Interviewer: The target is a bacterial DUF1569 domain-containing protein: MKRRQFVKTSLATGAGIIGIGAGTFLLIEDSSKDSLTVDLALRKLDKLSHENFLNIGEWDPYQIFTHCAQSIEFSMSEFPEHKSKFFKRTVGKLAFSIFASKGKMTHGLNEPIPSAPELTKGLDAMIALNRLKKSLIEFDCYQGTLAPHFAYGELTKDEYEIAHVMHLYNHLQEIKS

The starting minibinder is: QKTLLELFLEFLRENYPDEAIRQRHFERMTEVAENPFSFPESALTDDENRMLEGLEEYLERELQ

This is the structural model for those sequences.
């Protein structure tokens, strides 16, 4: 039995409606993108640094914050391993478009970046949180060439901001505070 | 103006007149797209690869 409804549900809110015959498609509410900024992400992380964290998934808070920081840092340098060019141009761009139209990511939460440094358990979460904040600040000011995303391919600065913030917010759901 | 998702749906309507086939491709690609980080590319079927090849050509025309 299928439990996924996001591709079969229509919400008439201000995005487009696209039919595919007997199926339905998603409408998104464009207002959700207004919260997808580095500035608001940093405010959310500042609030977290004054709270006790409890993870509710398999990764502890150090692993979660390090994973998000790695993704942001690689966008300004190089992802260690990529999907094929064909995959990125088709499936990857479609995946980004689906997430961006929803204003949130729904991918699996325990998927490390391929060939990235291992996420060690039990280290000081505040060290990783500060690393994550630093990476967001650096990204916000970054004017250089952005590396292609390992799965989504080439993204503009604005698209990468959306991608990084959606990715962070998806993982923050693993943290109870 | 058009998102990649909107272009994908247009591509399917133009190239797959059978509604059941369109729905199957749409559902499969959204399913794959939910796990783009870990999805093994070799798990795509020949029919899916042919569809994606057509999509790539369509996107190249529409995004220029």
């Amino acid at each position: 039995m299928k439990r996924r409804q996001f591709v079969k549900t229509s919400l008439a809110t201000g995005a487009g409606i696209i039919g595919i015959g007997a199926g339905t498609f998603l409408l998104i509410e464009d207002s959700s993108k207004d919260s997808l900024t580095v500035d608001l992400a940093l405010r959310k992380l500042d609030k977290l640094s004054h709270e006790n964290f409890l993870n509710i998934g398999e990764w502890d808070p150090y692993q979660i914050f390090t994973h998000c920081a790695q993704s942001i840092e690689f966008s300004m340098s190089e992802f260690p391993e990529h999907k094929s060019k064909f995959f990125k141009r088709t499936v990857g761009k479609l995946a980004f478009s689906i997430f961006a139209s929803k204003g949130k990511m729904t991918h699996g939460l325990n998927e490390p970046i391929p060939s990235a440094p291992e996420l060690t358990k039990g280290l000081d979460a505040m060290i990783a949180l500060n690393r994550l904040k630093k990476s967001l600040i650096e990204f916000d000011c970054y004017q250089g060439t952005l590396a292609p995303h390992f799965a989504y391919g080439e993204l503009t600065k604005d698209e990468y901001e959306i991608a990084h913030v959606m990715h962070l917010y998806n993982h923050l759901q693993e943290i109870k505070s | 103006q058009k998102t990649l998702l909107e272009l994908f749906l247009e591509f399917l309507r133009e190239n797959y007149p059978d509604e059941a086939i369109r729905q199957r491709h749409f559902e499969r690609m959204t399913e794959v797209a939910e796990n783009p980080f870990s999805f093994p590319e070799s798990a795509l079927t020949d029919d899916e690869n042919r569809m994606l090849e057509g999509l790539e050509e369509y996107l190249e025309r529409e995004l220029q």

Designer: All structures and effects on binding here are computed from a model's assessment of the interface, not measured.

Interviewer: What does E34K/E41P do in the first round?

Designer: It scores far below the start. Binder E34, in helix 2, only grazes the target, but loop residue E41 hydrogen-bonds to target S84 and rests against target F87. Proline cannot make those side-chain bonds, which may matter, though the variant has no reliable placement to inspect.

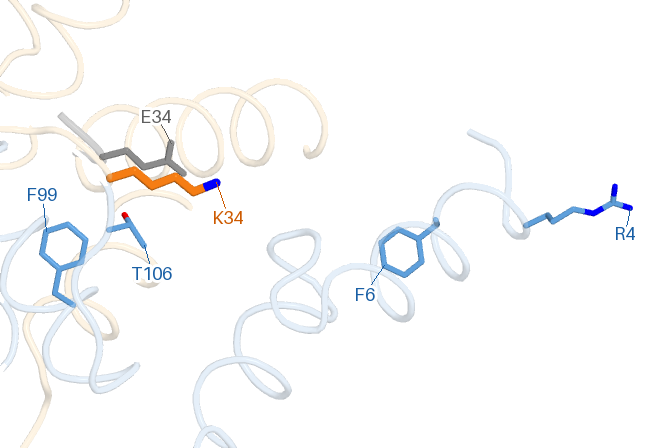
E34K near target F99 and T106, with the old side chain gray, the new one orange and target residues blue. Only one of the repeated predictions is pictured each time, with dashes for its possible hydrogen bonds; the discussion ignores those that don't recur across predictions.

Interviewer: And T30M/E41W?

Designer: That is expected to reduce affinity. Methionine in helix 2 keeps target I98 and adds F25. Tryptophan lies against target F87 and V91 but gives up the S84 hydrogen bonds, and the binder shifts. Extra hydrophobic contact apparently does not compensate.

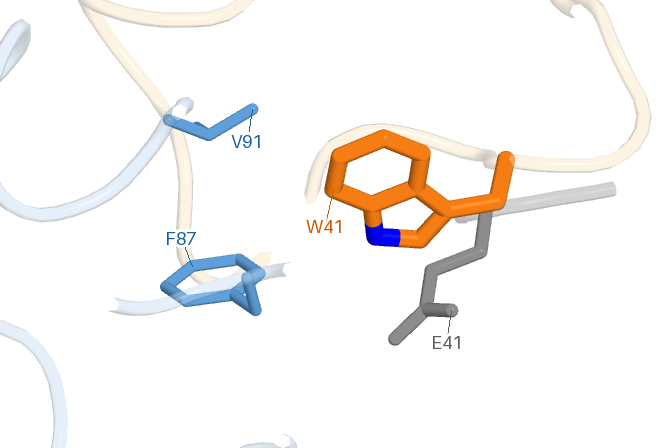
E41W beside target F87 and V91, with the old binder overlaid on the new pose.

Interviewer: How about L9E/P36A?

Designer: It scores above the start and becomes the parent sequence. Position 9, in helix 1, lets go of target I18, I20 and F25. Loop alanine 36 keeps the backbone bond to target K83 and contact with F87, losing A95. Binder E34 now meets target F99 and forms a salt bridge with K102, which may explain the gain, though neither mutation can be credited alone.

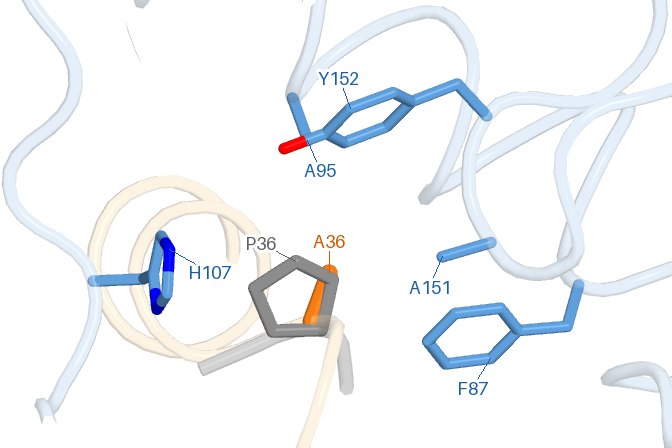
P36A among target F87, A95, H107, A151 and Y152.

Interviewer: What happens with E34H/E56W on that parent?

Designer: Predicted affinity falls. Histidine trades the salt bridge to target K102 for backbone bonds at T106 and G108. In helix 3, tryptophan still touches target R89 but cannot pair with its charge. The binder moves, plausibly because both salt bridges are gone.

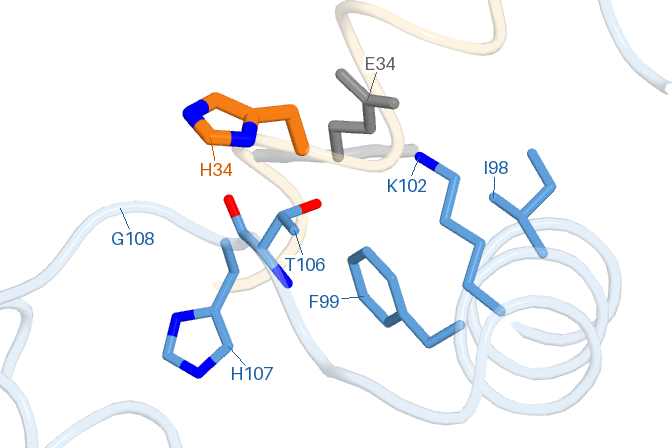
E34H with target F99, K102, T106 and G108.

Interviewer: Where does V32L/A33F land?

Designer: Far below the parent sequence. Both helix 2 residues grow: leucine meets target V91, and phenylalanine spreads from target A95 onto V91, L94 and I98. The binder is displaced and its E34 loses the salt bridge, suggesting too much bulk for this face.

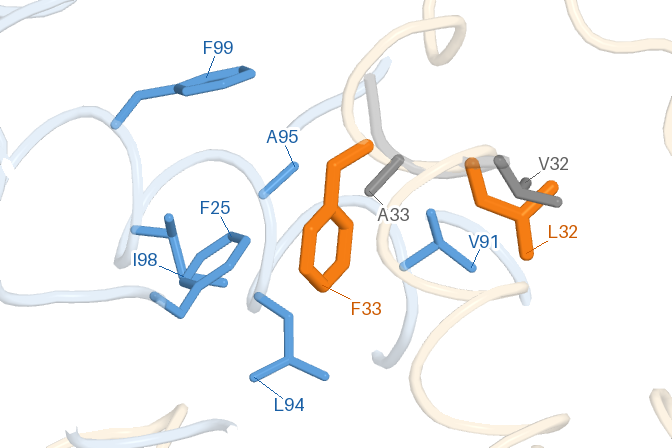
V32L/A33F against target V91, L94, A95 and I98, with the old binder overlaid on the new pose.

Interviewer: What about M29Y/E56N?

Designer: A large drop in affinity is expected. Tyrosine in helix 2 gains a hydrogen bond to the backbone of target T90 and sits against V91 and L94. Neutral asparagine keeps only target T90, losing F86 and the R89 salt bridge. Either mutation could cause the accompanying shift.

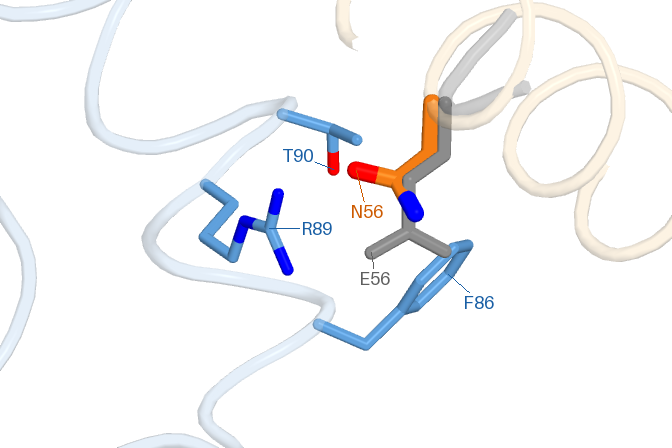
E56N near target F86, R89 and T90, with the old binder overlaid on the new pose.

Interviewer: And the round with E41I/E56T?

Designer: It scores far below the parent, with no dependable bound arrangement. It removes both the carboxylate that bonds to target S84 and the one that pairs with R89, so I infer that these help position the binder.

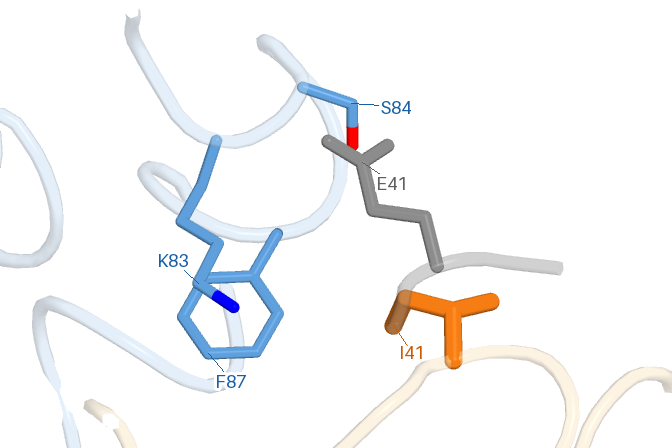
E41I with target K83, S84 and F87.

Interviewer: How does F39I/E41R fare?

Designer: It is expected to reduce affinity sharply. Position 39 loses its backbone bond to target K83, and arginine leaves target S84 and F87 for F86. Binder A36 and F37 also release target K83 as the pose changes, so the whole loop seems unseated.

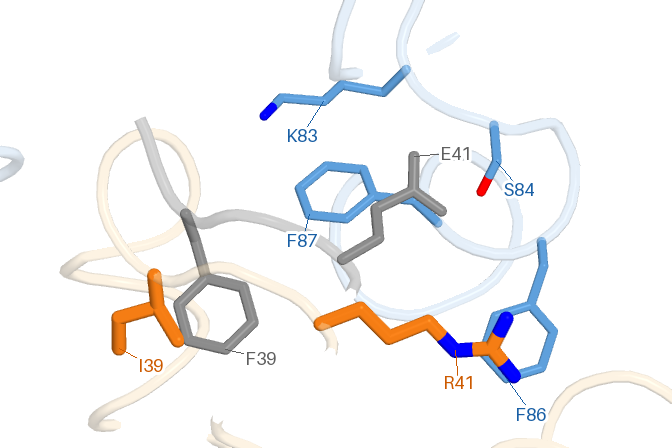
F39I/E41R beside target K83, S84, F86 and F87.

Interviewer: What comes of A33R/E56W?

Designer: A score far below the parent's. No trustworthy pose emerges, so the explanation is tentative: arginine may not fit where alanine meets target A95, and tryptophan removes the charge facing target R89.

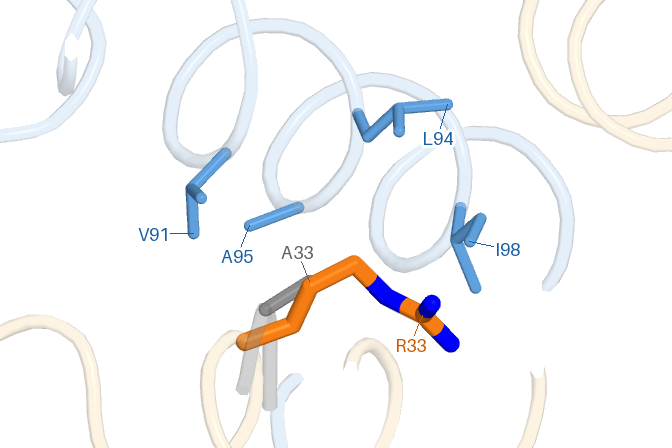
A33R among target V91, L94, A95 and I98.

Interviewer: And F37S/L52F?

Designer: Modelled affinity drops steeply. Loop serine 37 retains target K83 and F150 but loses H107, H149, A151 and Y152. In helix 3, phenylalanine touches target F86 and V91 just as leucine does. Backbone bonds from binder L5 and A36 also disappear, and this round cannot apportion the blame.

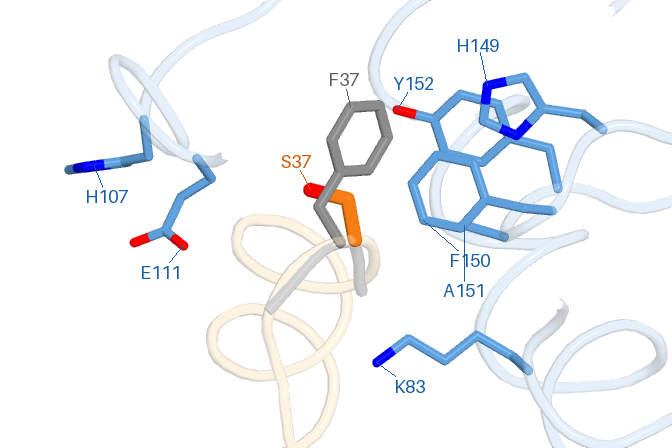
F37S with target K83, H107, H149, F150, A151 and Y152.

Interviewer: What does T3Q/A36R do?

Designer: It scores far below the parent. Position 3, near the N-terminus, loses only a glancing contact with target S97. Arginine abandons target K83 and F87 for F99 and a hydrogen bond to Y152. The binder shifts, perhaps to accommodate that long side chain.

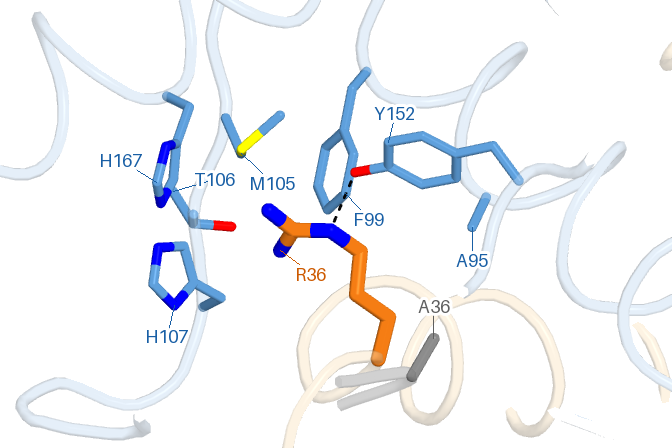
A36R near target A95, F99, H107 and Y152.

Interviewer: How about S38K/F39W?

Designer: Affinity is expected to fall greatly. Lysine loses the loop serine's hydrogen bond to target E111 and, despite its opposite charge, forms no salt bridge. Tryptophan keeps its backbone bond to target K83, but binder F37 loses its own as the pose moves. The loop may be overcrowded.

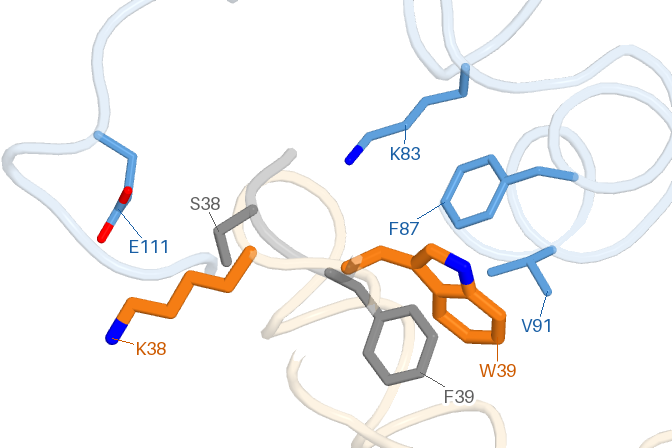
S38K/F39W with target K83, F87, V91 and E111.

Interviewer: And L52F/E53Q?

Designer: Far below the parent again. Both helix 3 positions still touch target F86, and position 52 keeps target V91, so local contacts explain little. Farther away, binder E34 loses its salt bridge. Both variants containing L52F fare badly, casting suspicion on the ring without isolating it.

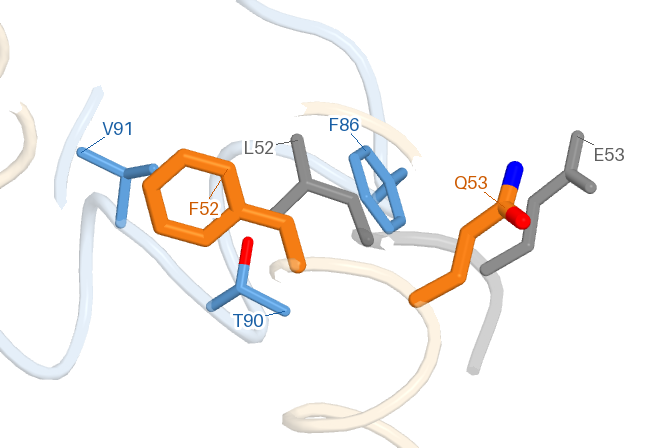
L52F/E53Q against target F86, T90 and V91.

Interviewer: What if V32L/S38K are combined?

Designer: The pair scores below the parent. Leucine leans on target V91, while lysine bonds to target E111 through its backbone. Binder L5 loses its bond to target S97, and binder E34 leaves target F99, hinting that the larger side chains disturb contacts elsewhere.

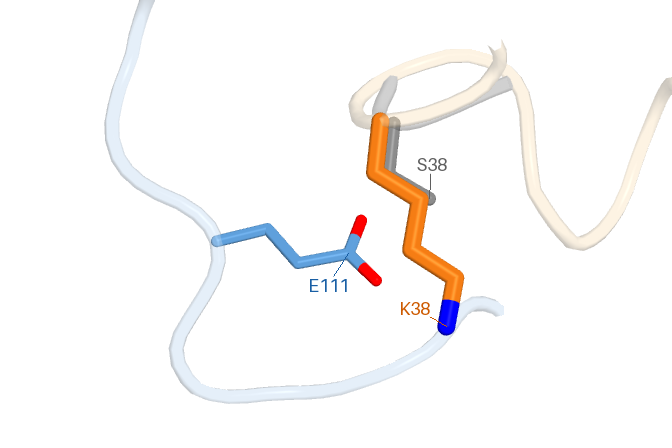
S38K beside target E111.

Interviewer: What happens with F37A/E60D?

Designer: It is expected to enhance affinity and becomes the parent sequence. Alanine keeps only target F150, while position 60, in helix 3, has no lasting contact before or after. Binder F39 and L44 now settle onto target F87, so a smaller residue 37 may let the loop sit better. The aromatic ring there appears dispensable, though E60D could contribute.

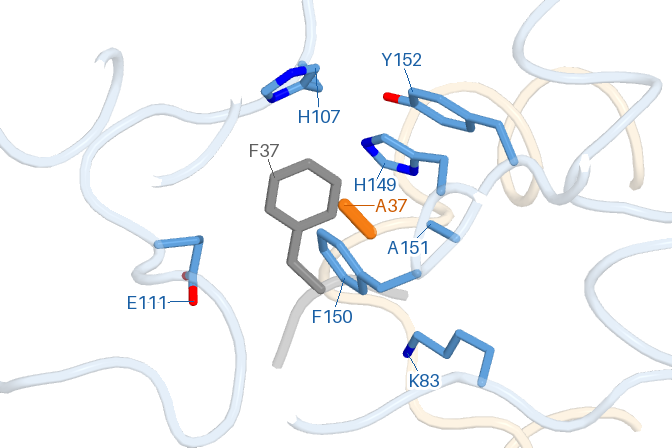
F37A with target K83, H107, H149, F150 and Y152.

Interviewer: How does L4T/E19D compare with that?

Designer: It scores above it, and both mutations carry forward. Threonine in helix 1 keeps target K93 and L94 and adds a backbone bond to S97. Binder L52 also picks up target T90. Position 19, in helix 2, stays off the interface, making threonine the likelier but unproven contributor.

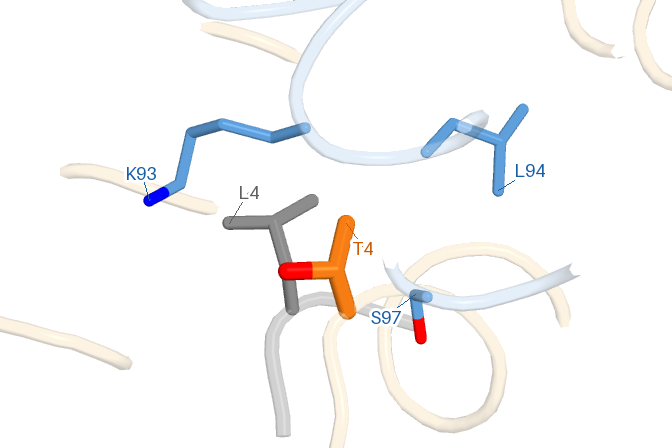
L4T beside target K93, L94 and S97.

Interviewer: And L5F/E27R?

Designer: It scores about level with the parent, which stays. Phenylalanine in helix 1 reproduces leucine's contacts with target L94 and I98 and its backbone bond to S97. Position 27, in helix 2, makes no persistent contact with either charge.

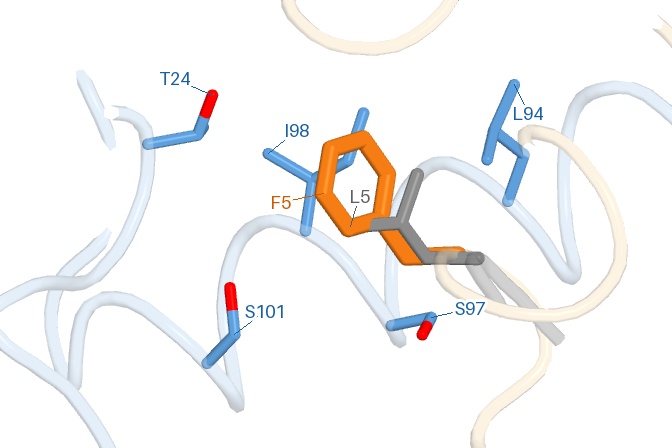
L5F near target L94, S97, I98 and S101.

Interviewer: What about T3N/D19I?

Designer: Predicted affinity is essentially unchanged, so neither is kept. Asparagine gains a hydrogen bond to target S97 without evident benefit, perhaps because it merely replaces one to water. Isoleucine 19, like aspartate, does not engage the target.

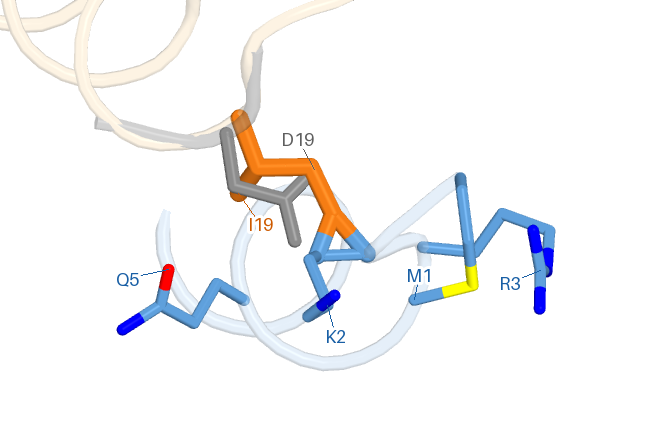
D19I with target M1, K2, R3 and Q5.

Interviewer: Which design is best overall?

Designer: The one carrying L4T/L9E/E19D/P36A/F37A/E60D, which scores far above the start and has a confidently predicted interface: QKTTLELFEEFLRENYPDDAIRQRHFERMTEVAENAASFPESALTDDENRMLEGLEEYLDRELQ

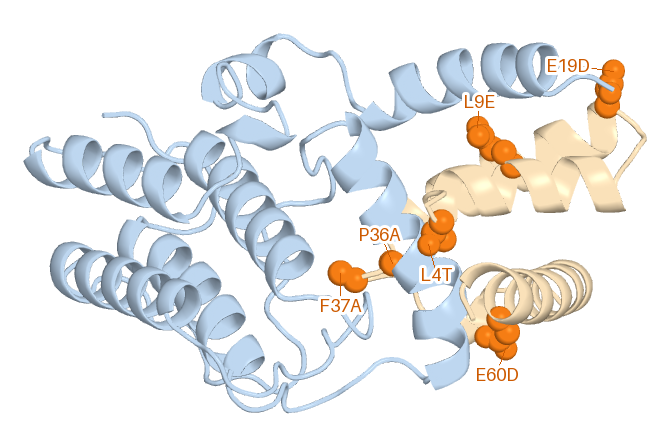
The final complex, with the target pale blue, the binder pale orange and side chains that differ from the start as orange spheres.

Interviewer: So what does this target want from a binder?

Designer: The predictions favor a hydrophobic center with acidic residues around it. Binder L5, F8, T30, V32, A33 and L52 cover the helical patch formed by target F86, V91, L94, A95 and I98, while binder F39 and L44 meet target F87. Glutamates at binder positions 34, 41 and 56 engage target K102, S84 and R89, respectively. Backbone bonds tie binder T4 and L5 to target S97, and binder F39 to target K83.

They also favor compact binder side chains: alanine at 33, 36 and 37, valine at 32 and serine at 38. They disfavor replacing those glutamates, adding bulk at 32, 33, 36 or 38, or putting phenylalanine at 52. Since the mutations come in pairs, each single-position preference is an inference.